# Mutating a nanobody against a STAS domain-containing protein

The target is a STAS domain-containing protein from Betaproteobacteria.

Target sequence: MIRDAGDRIEVSGPLTLGKAREMLEAGSALIKRPETVFDLSRVKEVDSSGLTVVFGWVRAAKSQGKTARISNPPQNLLSLAALYGVTELLPLA

Starting nanobody, numbered sequentially along the chain: QVQLVESGGGLVQAGGSLRLSCAASERIFSTHNMGWFRQAPGKEREFVAAILKLFDITDYADSVKGRFTISRDNNKNTISLQMNSLKPEDTAVYYCAAMPLPGNYRSVSNVEHWGQGTQVTVSS

Folding the sequences together gives this model.
Amino acid sequence: MIRDAGDRIEVSGPLTLGKAREMLEAGSALIKRPETVFDLSRVKEVDSSGLTVVFGWVRAAKSQGKTARISNPPQNLLSLAALYGVTELLPLA
Amino acid sequence: QVQLVESGGGLVQAGGSLRLSCAASERIFSTHNMGWFRQAPGKEREFVAAILKLFDITDYADSVKGRFTISRDNNKNTISLQMNSLKPEDTAVYYCAAMPLPGNYRSVSNVEHWGQGTQVTVSS
Repeated sequence: MIRDAGDRIEVSGPLTLGKAREMLEAGSALIKRPETVFDLSRVKEVDSSGLTVVFGWVRAAKSQGKTARISNPPQNLLSLAALYGVTELLPLA
Repeated sequence: QVQLVESGGGLVQAGGSLRLSCAASERIFSTHNMGWFRQAPGKEREFVAAILKLFDITDYADSVKGRFTISRDNNKNTISLQMNSLKPEDTAVYYCAAMPLPGNYRSVSNVEHWGQGTQVTVSS
């Protein structure tokens, strides 16, 4: 589930293969400000599709001349980023 | 047969542009990160650019950011490197590379397959 909280976009529920397309589309639709922060503090489940979703939000923002960043990444997202060698590419707020 | 085939190298004046291409088998293209490395005379081979298949993102060495653009054509199983604003220090043999997943795609020692290389020479 993704909700516009005004100052940030709150993300809850899984960032996994079964939800990736839904989460990508829902989050992308809420990119309206020059800078958007996706708050991941309520995300518990992540697989490699979660990284794909995060990078997908960045591309969606960039295509509109905007930026997207994430806050409060769960540890398993950080571990997957390290596994794939992309830790330094994460769009951390 | 696993084979990476580069093309597009040549001689160009400083400030000019070149476009390199690399064709790979569908099997390699679908299972690897793809990128470019280069080796200048008397220097070690170094990372230039990569396109990360799983995440659809690109990464560049600091020395080429803003001037080089890597791209991918899934229909032709090719990657390309558009090189703009070329400088004499860009002179090198450029190698297409296939890097396994997962792994450090910037590390020469992790490259699984290399192309034969194509010479790029930038004159002042």

Every structure and binding outcome here is a computational prediction, and none has been measured.

## Round 1: p.Phe55Trp and p.Asp56Lys

The predicted effect of p.Phe55Trp with p.Asp56Lys on binding is negative. In the starting CDR2 loop, the binder's Phe55 nestles against target Leu51, Phe55, Tyr84 and Val86, while its Asp56 forms a salt bridge with target Arg59. The variant cannot be placed reliably on the target. Tryptophan may be too bulky, or lysine may repel the arginine, but the round cannot separate these causes. The starting sequence remains the working design.

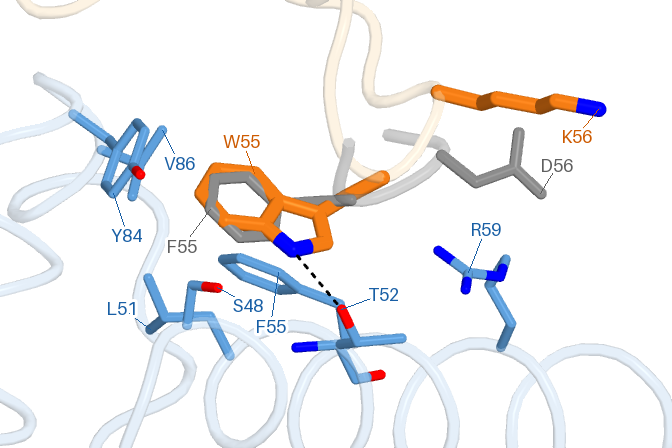
Binder p.Phe55Trp and p.Asp56Lys near target Leu51, Phe55, Arg59, Tyr84 and Val86, with old side chains gray, new ones orange and target residues blue. Throughout, dashed lines are the polar contacts of just the one model drawn; a bond that most other predictions lack is treated as absent in the text.

## Round 2: p.Phe55Tyr

In the presence of p.Phe55Tyr, predicted binding appears greatly diminished. Tyrosine adds only a hydroxyl to the binder's ring, yet no dependable binding pose emerges. The largely hydrophobic patch around target Leu51 and Val86 probably offers little room for that group and no partner to replace the water it sheds. Phenylalanine stays.

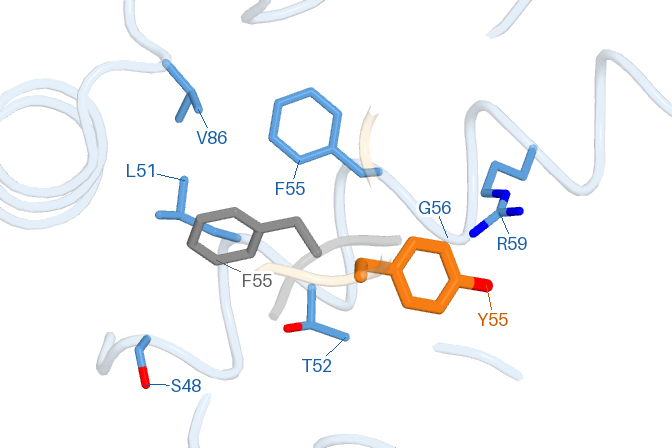
Binder p.Phe55Tyr among target Ser48, Leu51, Thr52, Phe55 and Val86.

## Round 3: p.Lys53Ile

With p.Lys53Ile installed, the nanobody is expected to prove a superior binder. Neither residue at this CDR2 position touches the target consistently, so contacts do not explain the gain. Isoleucine might steady the loop or remove an unhelpful positive charge. The mutation joins the working design.

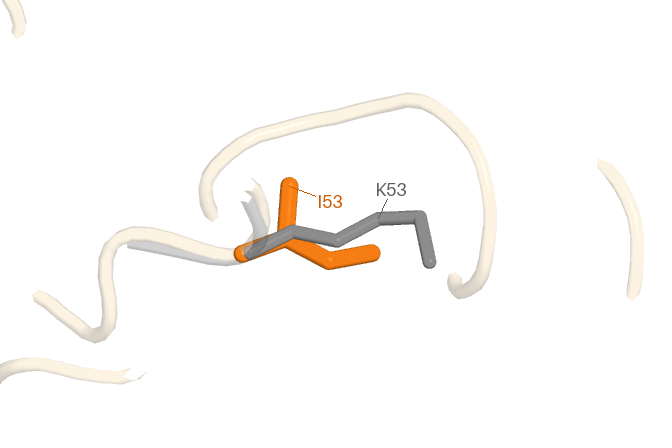
Binder p.Lys53Ile, with no target residue close enough to be drawn.

## Round 4: p.Asp56Glu and p.Tyr105Phe

Looking at p.Asp56Glu with p.Tyr105Phe, the computed binding verdict is favorable. The binder's Glu56 still rests against target Arg59, although this model lacks the salt bridge and backbone hydrogen bond that aspartate made. In CDR3, Tyr105 only grazed target Tyr84, Gly85, Val86 and Leu89, whereas Phe105 settles onto Gly85.

The binder's Ile57 also registers packing against target Leu89, and its Arg106 hydrogen-bonds to the backbone of target Gly85. Glycine leaves a flat surface that could suit a plain aromatic ring, but neither mutation can claim the gain alone. Both are carried forward.

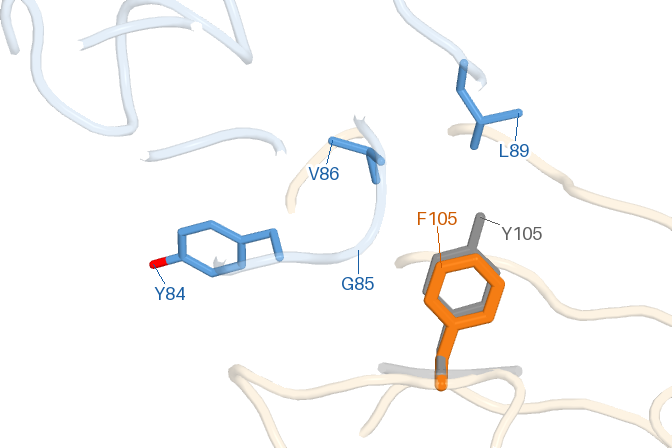
Binder p.Tyr105Phe beside target Tyr84, Gly85, Val86 and Leu89.

## Round 5: p.Pro102Arg

The modelled effect of p.Pro102Arg on binding is strongly positive. Proline and arginine at this CDR3 position both lie against target Leu83 and Tyr84, so no new partner accounts for the improvement. A long, flexible side chain may cover these residues better, or removing proline may let the backbone settle more comfortably. Arg102 enters the working design.

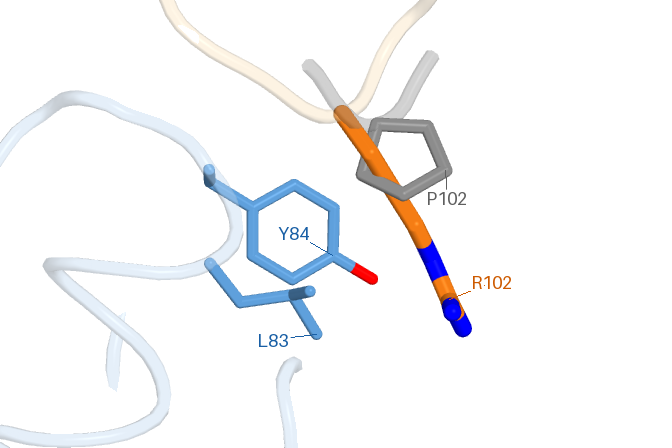
Binder p.Pro102Arg against target Leu83 and Tyr84.

## Round 6: p.Glu56Trp and p.Leu101Phe

In the presence of p.Glu56Trp and p.Leu101Phe, computed binding appears diminished. In the working design, the binder's Glu56 now makes a backbone hydrogen bond to target Arg59. Trp56 keeps it and adds packing against that arginine. In CDR3, Phe101 presses on target Tyr84, which Leu101 only brushed.

The added contacts do not explain the decline, though either large ring could strain its loop. More contact does not guarantee a better prediction, and both mutations are dropped.

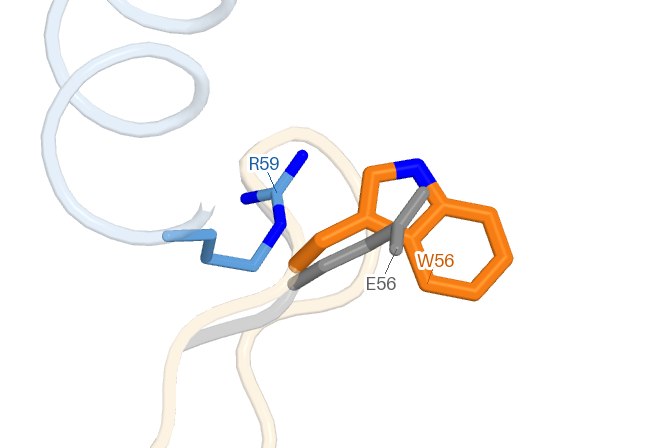
Binder p.Glu56Trp next to target Arg59.

## Round 7: p.Phe55Arg and p.Leu101Val

With p.Phe55Arg and p.Leu101Val installed, the nanobody is predicted to be a far inferior binder. Its Phe55 had been surrounded by target Leu51, Thr52, Phe55, Tyr84 and Val86, while its Leu101 had only skimmed Tyr84. The variant finds no convincing pose. Burying a charge in a hydrophobic patch is the likelier cause, consistent with the tyrosine result, although valine is not tested separately. Neither is kept.

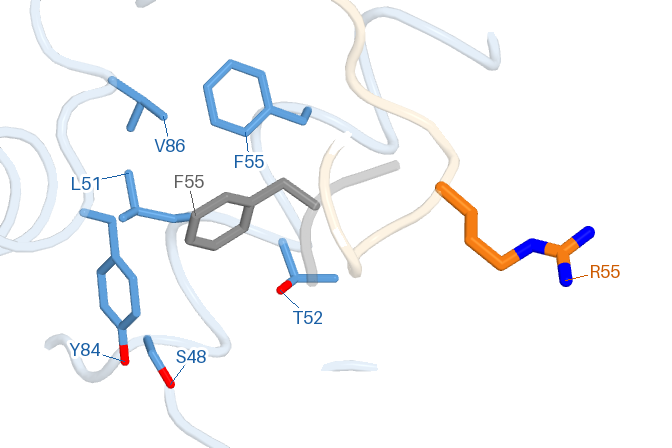
Binder p.Phe55Arg, laid onto the earlier design's pose, among target Leu51, Thr52, Phe55, Tyr84 and Val86.

## Round 8: p.Leu54Pro

Looking at p.Leu54Pro, the predicted binding verdict is strongly unfavorable. The binder's Leu54 leans on target Tyr84. Proline gives up that contact and instead forms a backbone hydrogen bond with target Thr52, while the binder's Phe105 loses its seat on target Gly85. Changes in both loops suggest that proline reshapes CDR2 and shifts the whole fit. Leucine is retained.

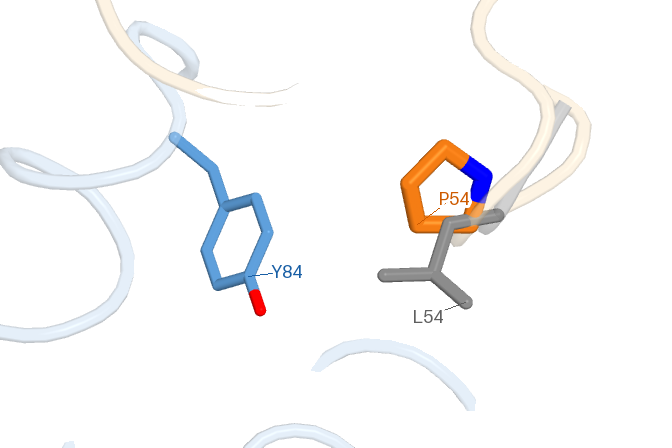
Binder p.Leu54Pro near target Tyr84.

## Round 9: p.Leu101Val and p.Phe105Tyr

The expected effect of p.Leu101Val with p.Phe105Tyr on binding is negative. The binder's Val101 makes the same glancing contact with target Tyr84 as leucine. The visible change is at binder position 105, where phenylalanine lay against target Gly85 and Leu89 but tyrosine only skims that region. The restored hydroxyl may hinder close packing, though valine could also contribute. The working design is unchanged.

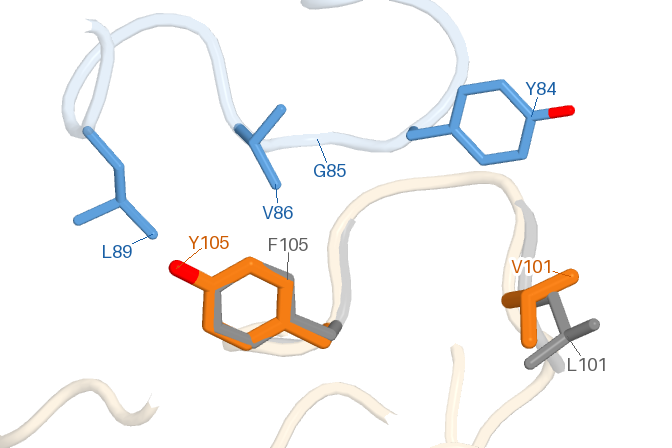
Binder p.Phe105Tyr and p.Leu101Val with target Tyr84, Gly85, Val86 and Leu89.

## Round 10: p.Phe105Tyr and p.Arg106Leu

In the presence of p.Phe105Tyr and p.Arg106Leu, modelled binding appears weaker. This time the binder's Tyr105 holds on to target Gly85 but loses the packing against Leu89. Its Leu106 has no lasting contact, where arginine had lightly touched target Gly85, Glu88 and Leu89.

Removing a positive charge near target Glu88 may carry a cost. Still, tyrosine has now appeared in two declining pairs, which hints that this surface prefers phenylalanine. Both mutations are set aside.

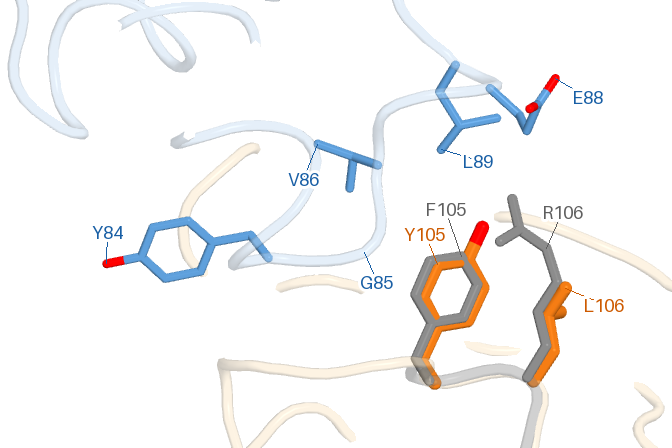
Binder p.Phe105Tyr and p.Arg106Leu with target Tyr84, Gly85, Val86, Glu88 and Leu89.

## Round 11: p.Gly103Arg

With p.Gly103Arg installed, the nanobody is expected to bind far less well. Its Gly103, in CDR3, forms a backbone-to-backbone hydrogen bond with target Leu83. Arginine loses that bond and only grazes target Leu83 and Tyr84. The binder's Arg102 also slips off Leu83, and its Phe105 leaves target Gly85.

Lacking a side chain, glycine probably allows a close approach or a backbone turn that a larger residue cannot manage. Gly103 stays.

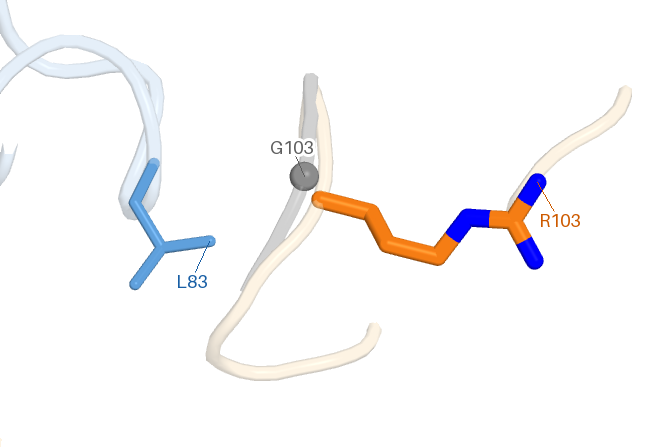
Binder p.Gly103Arg beside target Leu83.

## Round 12: p.Leu101Val and p.Arg102Met

Looking at p.Leu101Val with p.Arg102Met, the computed binding verdict is neutral. The binder's Val101 remains at the fringe of target Tyr84, and its Met102 covers target Leu83 and Tyr84 as arginine did. Unless the two effects cancel, position 102 does not need a positive charge. Valine also looks harmless, which points toward its partner mutations in rounds 7 and 9. With no clear gain, neither change is adopted.

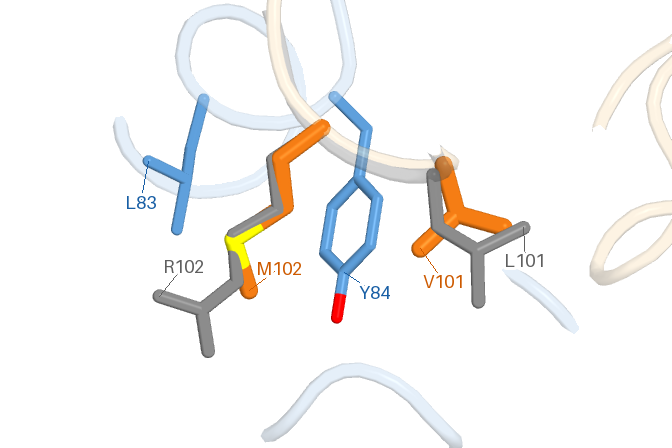
Binder p.Arg102Met and p.Leu101Val near target Leu83 and Tyr84.

## Round 13: p.Phe105Gly

The predicted effect of p.Phe105Gly on binding is negative. Removing the binder's ring erases its packing against target Gly85 and Leu89, and glycine makes no regular contact in its place. This single mutation supports a real contribution from the phenylalanine side chain, although extra loop flexibility may add to the loss. Phe105 is kept.

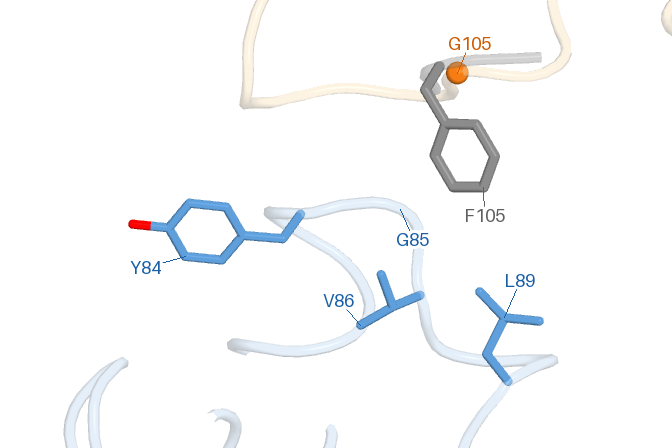
Binder p.Phe105Gly with target Tyr84, Gly85, Val86 and Leu89.

## Round 14: p.Ile57Leu

In the presence of p.Ile57Leu, predicted binding appears essentially unaffected. Both side chains at this CDR2 position sit against target Phe55 and Leu89. They have the same size and similar hydrophobicity, and this part of the target seems indifferent to where they branch. The working design keeps isoleucine.

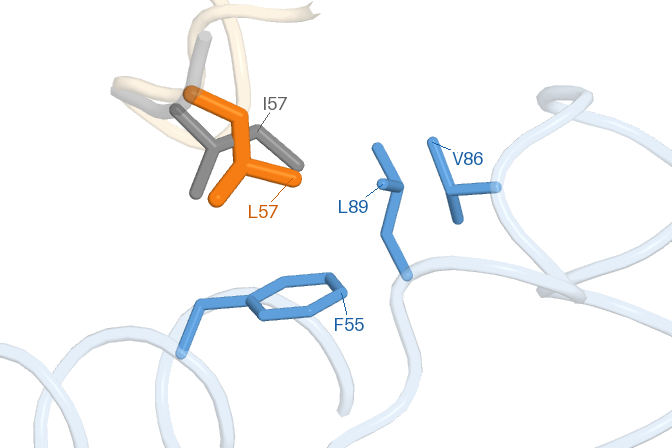
Binder p.Ile57Leu near target Phe55, Val86 and Leu89.

## Round 15: p.Asp59Glu and p.Gly103Met

With p.Asp59Glu and p.Gly103Met installed, the nanobody is modelled as a much poorer binder. Its Glu59, in CDR2, touches target Leu89 just as aspartate did. Its Met103, however, loses the backbone hydrogen bond to target Leu83 and merely brushes Tyr84. A new hydrogen bond from the binder's Arg102 to target Tyr84 does not compensate.

Glutamate is not tested alone, but two chemically different replacements for Gly103 have now broken the same bond, suggesting a need for glycine itself. Neither mutation is carried forward.

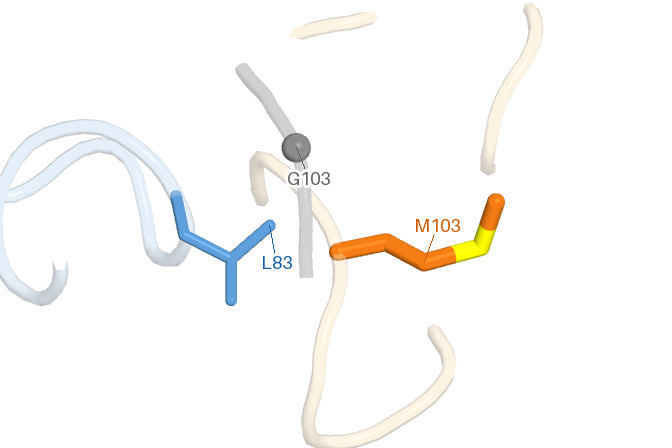
Binder p.Gly103Met beside target Leu83.

## Round 16: p.Glu56Asp

Looking at p.Glu56Asp, the expected binding verdict is neutral. Restoring the binder's original aspartate preserves the backbone hydrogen bond to target Arg59 and adds some packing against it. The two acids seem interchangeable here, suggesting that the gain in round 4 came mainly from p.Tyr105Phe, although the surrounding design has since changed. Glu56 remains.

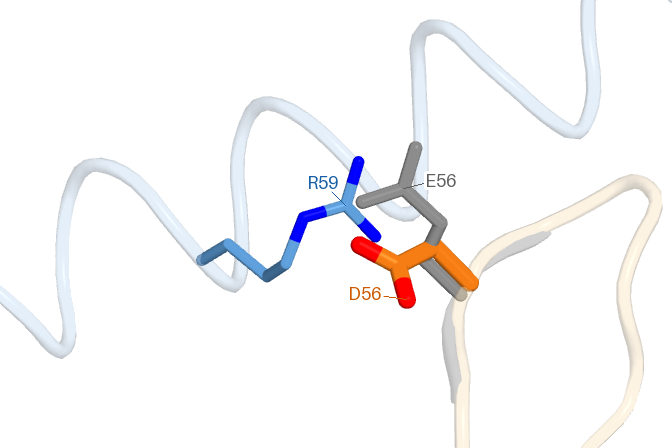
Binder p.Glu56Asp next to target Arg59.

## Round 17: p.Glu56Gln and p.Arg102Met

The computed effect of p.Glu56Gln with p.Arg102Met on binding is neutral. The binder's Gln56 retains the backbone hydrogen bond to target Arg59 and also rests against it, while its Met102 again lies on target Leu83 and Tyr84. Both charges disappear without an evident penalty, so backbone bonding and packing probably matter more than charge at these positions. The working design stands.

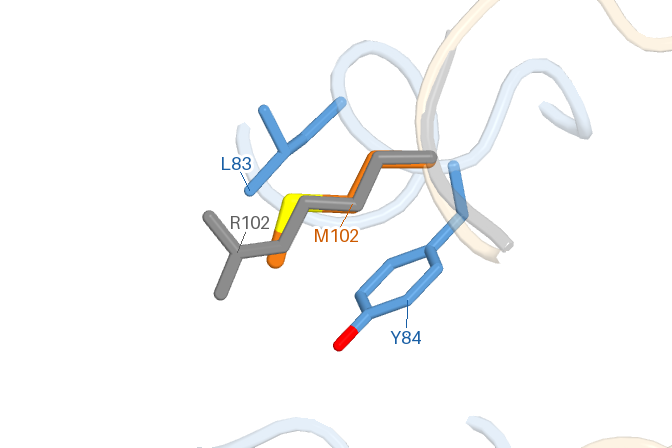
Binder p.Arg102Met against target Leu83 and Tyr84.

## The final design and what the target wants

The best design overall carries p.Lys53Ile, p.Asp56Glu, p.Pro102Arg and p.Tyr105Phe. It is predicted to bind far better than the starting nanobody, with moderate confidence in the modelled interface.

Final sequence: QVQLVESGGGLVQAGGSLRLSCAASERIFSTHNMGWFRQAPGKEREFVAAILILFEITDYADSVKGRFTISRDNNKNTISLQMNSLKPEDTAVYYCAAMPLRGNFRSVSNVEHWGQGTQVTVSS

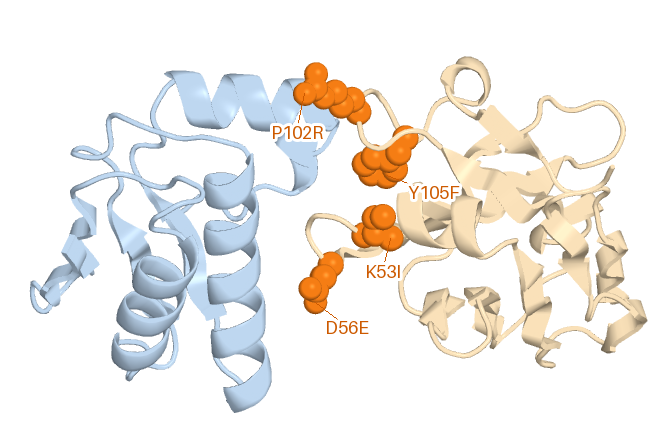
The whole final complex, with the target pale blue, the binder pale orange and side chains that differ from the start shown as orange spheres.

The predictions favor a binder that covers a largely helical, hydrophobic surface with two loops. In CDR2, they favor Phe55 against target Leu51, Thr52, Phe55, Tyr84 and Val86, supported by Leu54 on target Tyr84 and by isoleucine or leucine at 57 on target Phe55 and Leu89. Binder position 56 reaches target Arg59 through its backbone and accepts aspartate, glutamate or, apparently, glutamine. At binder position 53, isoleucine is preferred to lysine despite making no steady contact.

In CDR3, the predictions favor a long, flexible side chain at 102, arginine or probably methionine, over target Leu83 and Tyr84. They also favor Gly103, for its backbone bond to target Leu83, and Phe105, lying on target Gly85 and Leu89.

The clearest things to avoid in the binder, by these predictions, are a polar or charged group at 55, proline at 54 or 102, a large side chain at 103, and loss of the ring at 105. Tyrosine at 105 and added aromatic bulk at 55, 56 or 101 also look unfavorable, though that evidence comes only from paired mutations.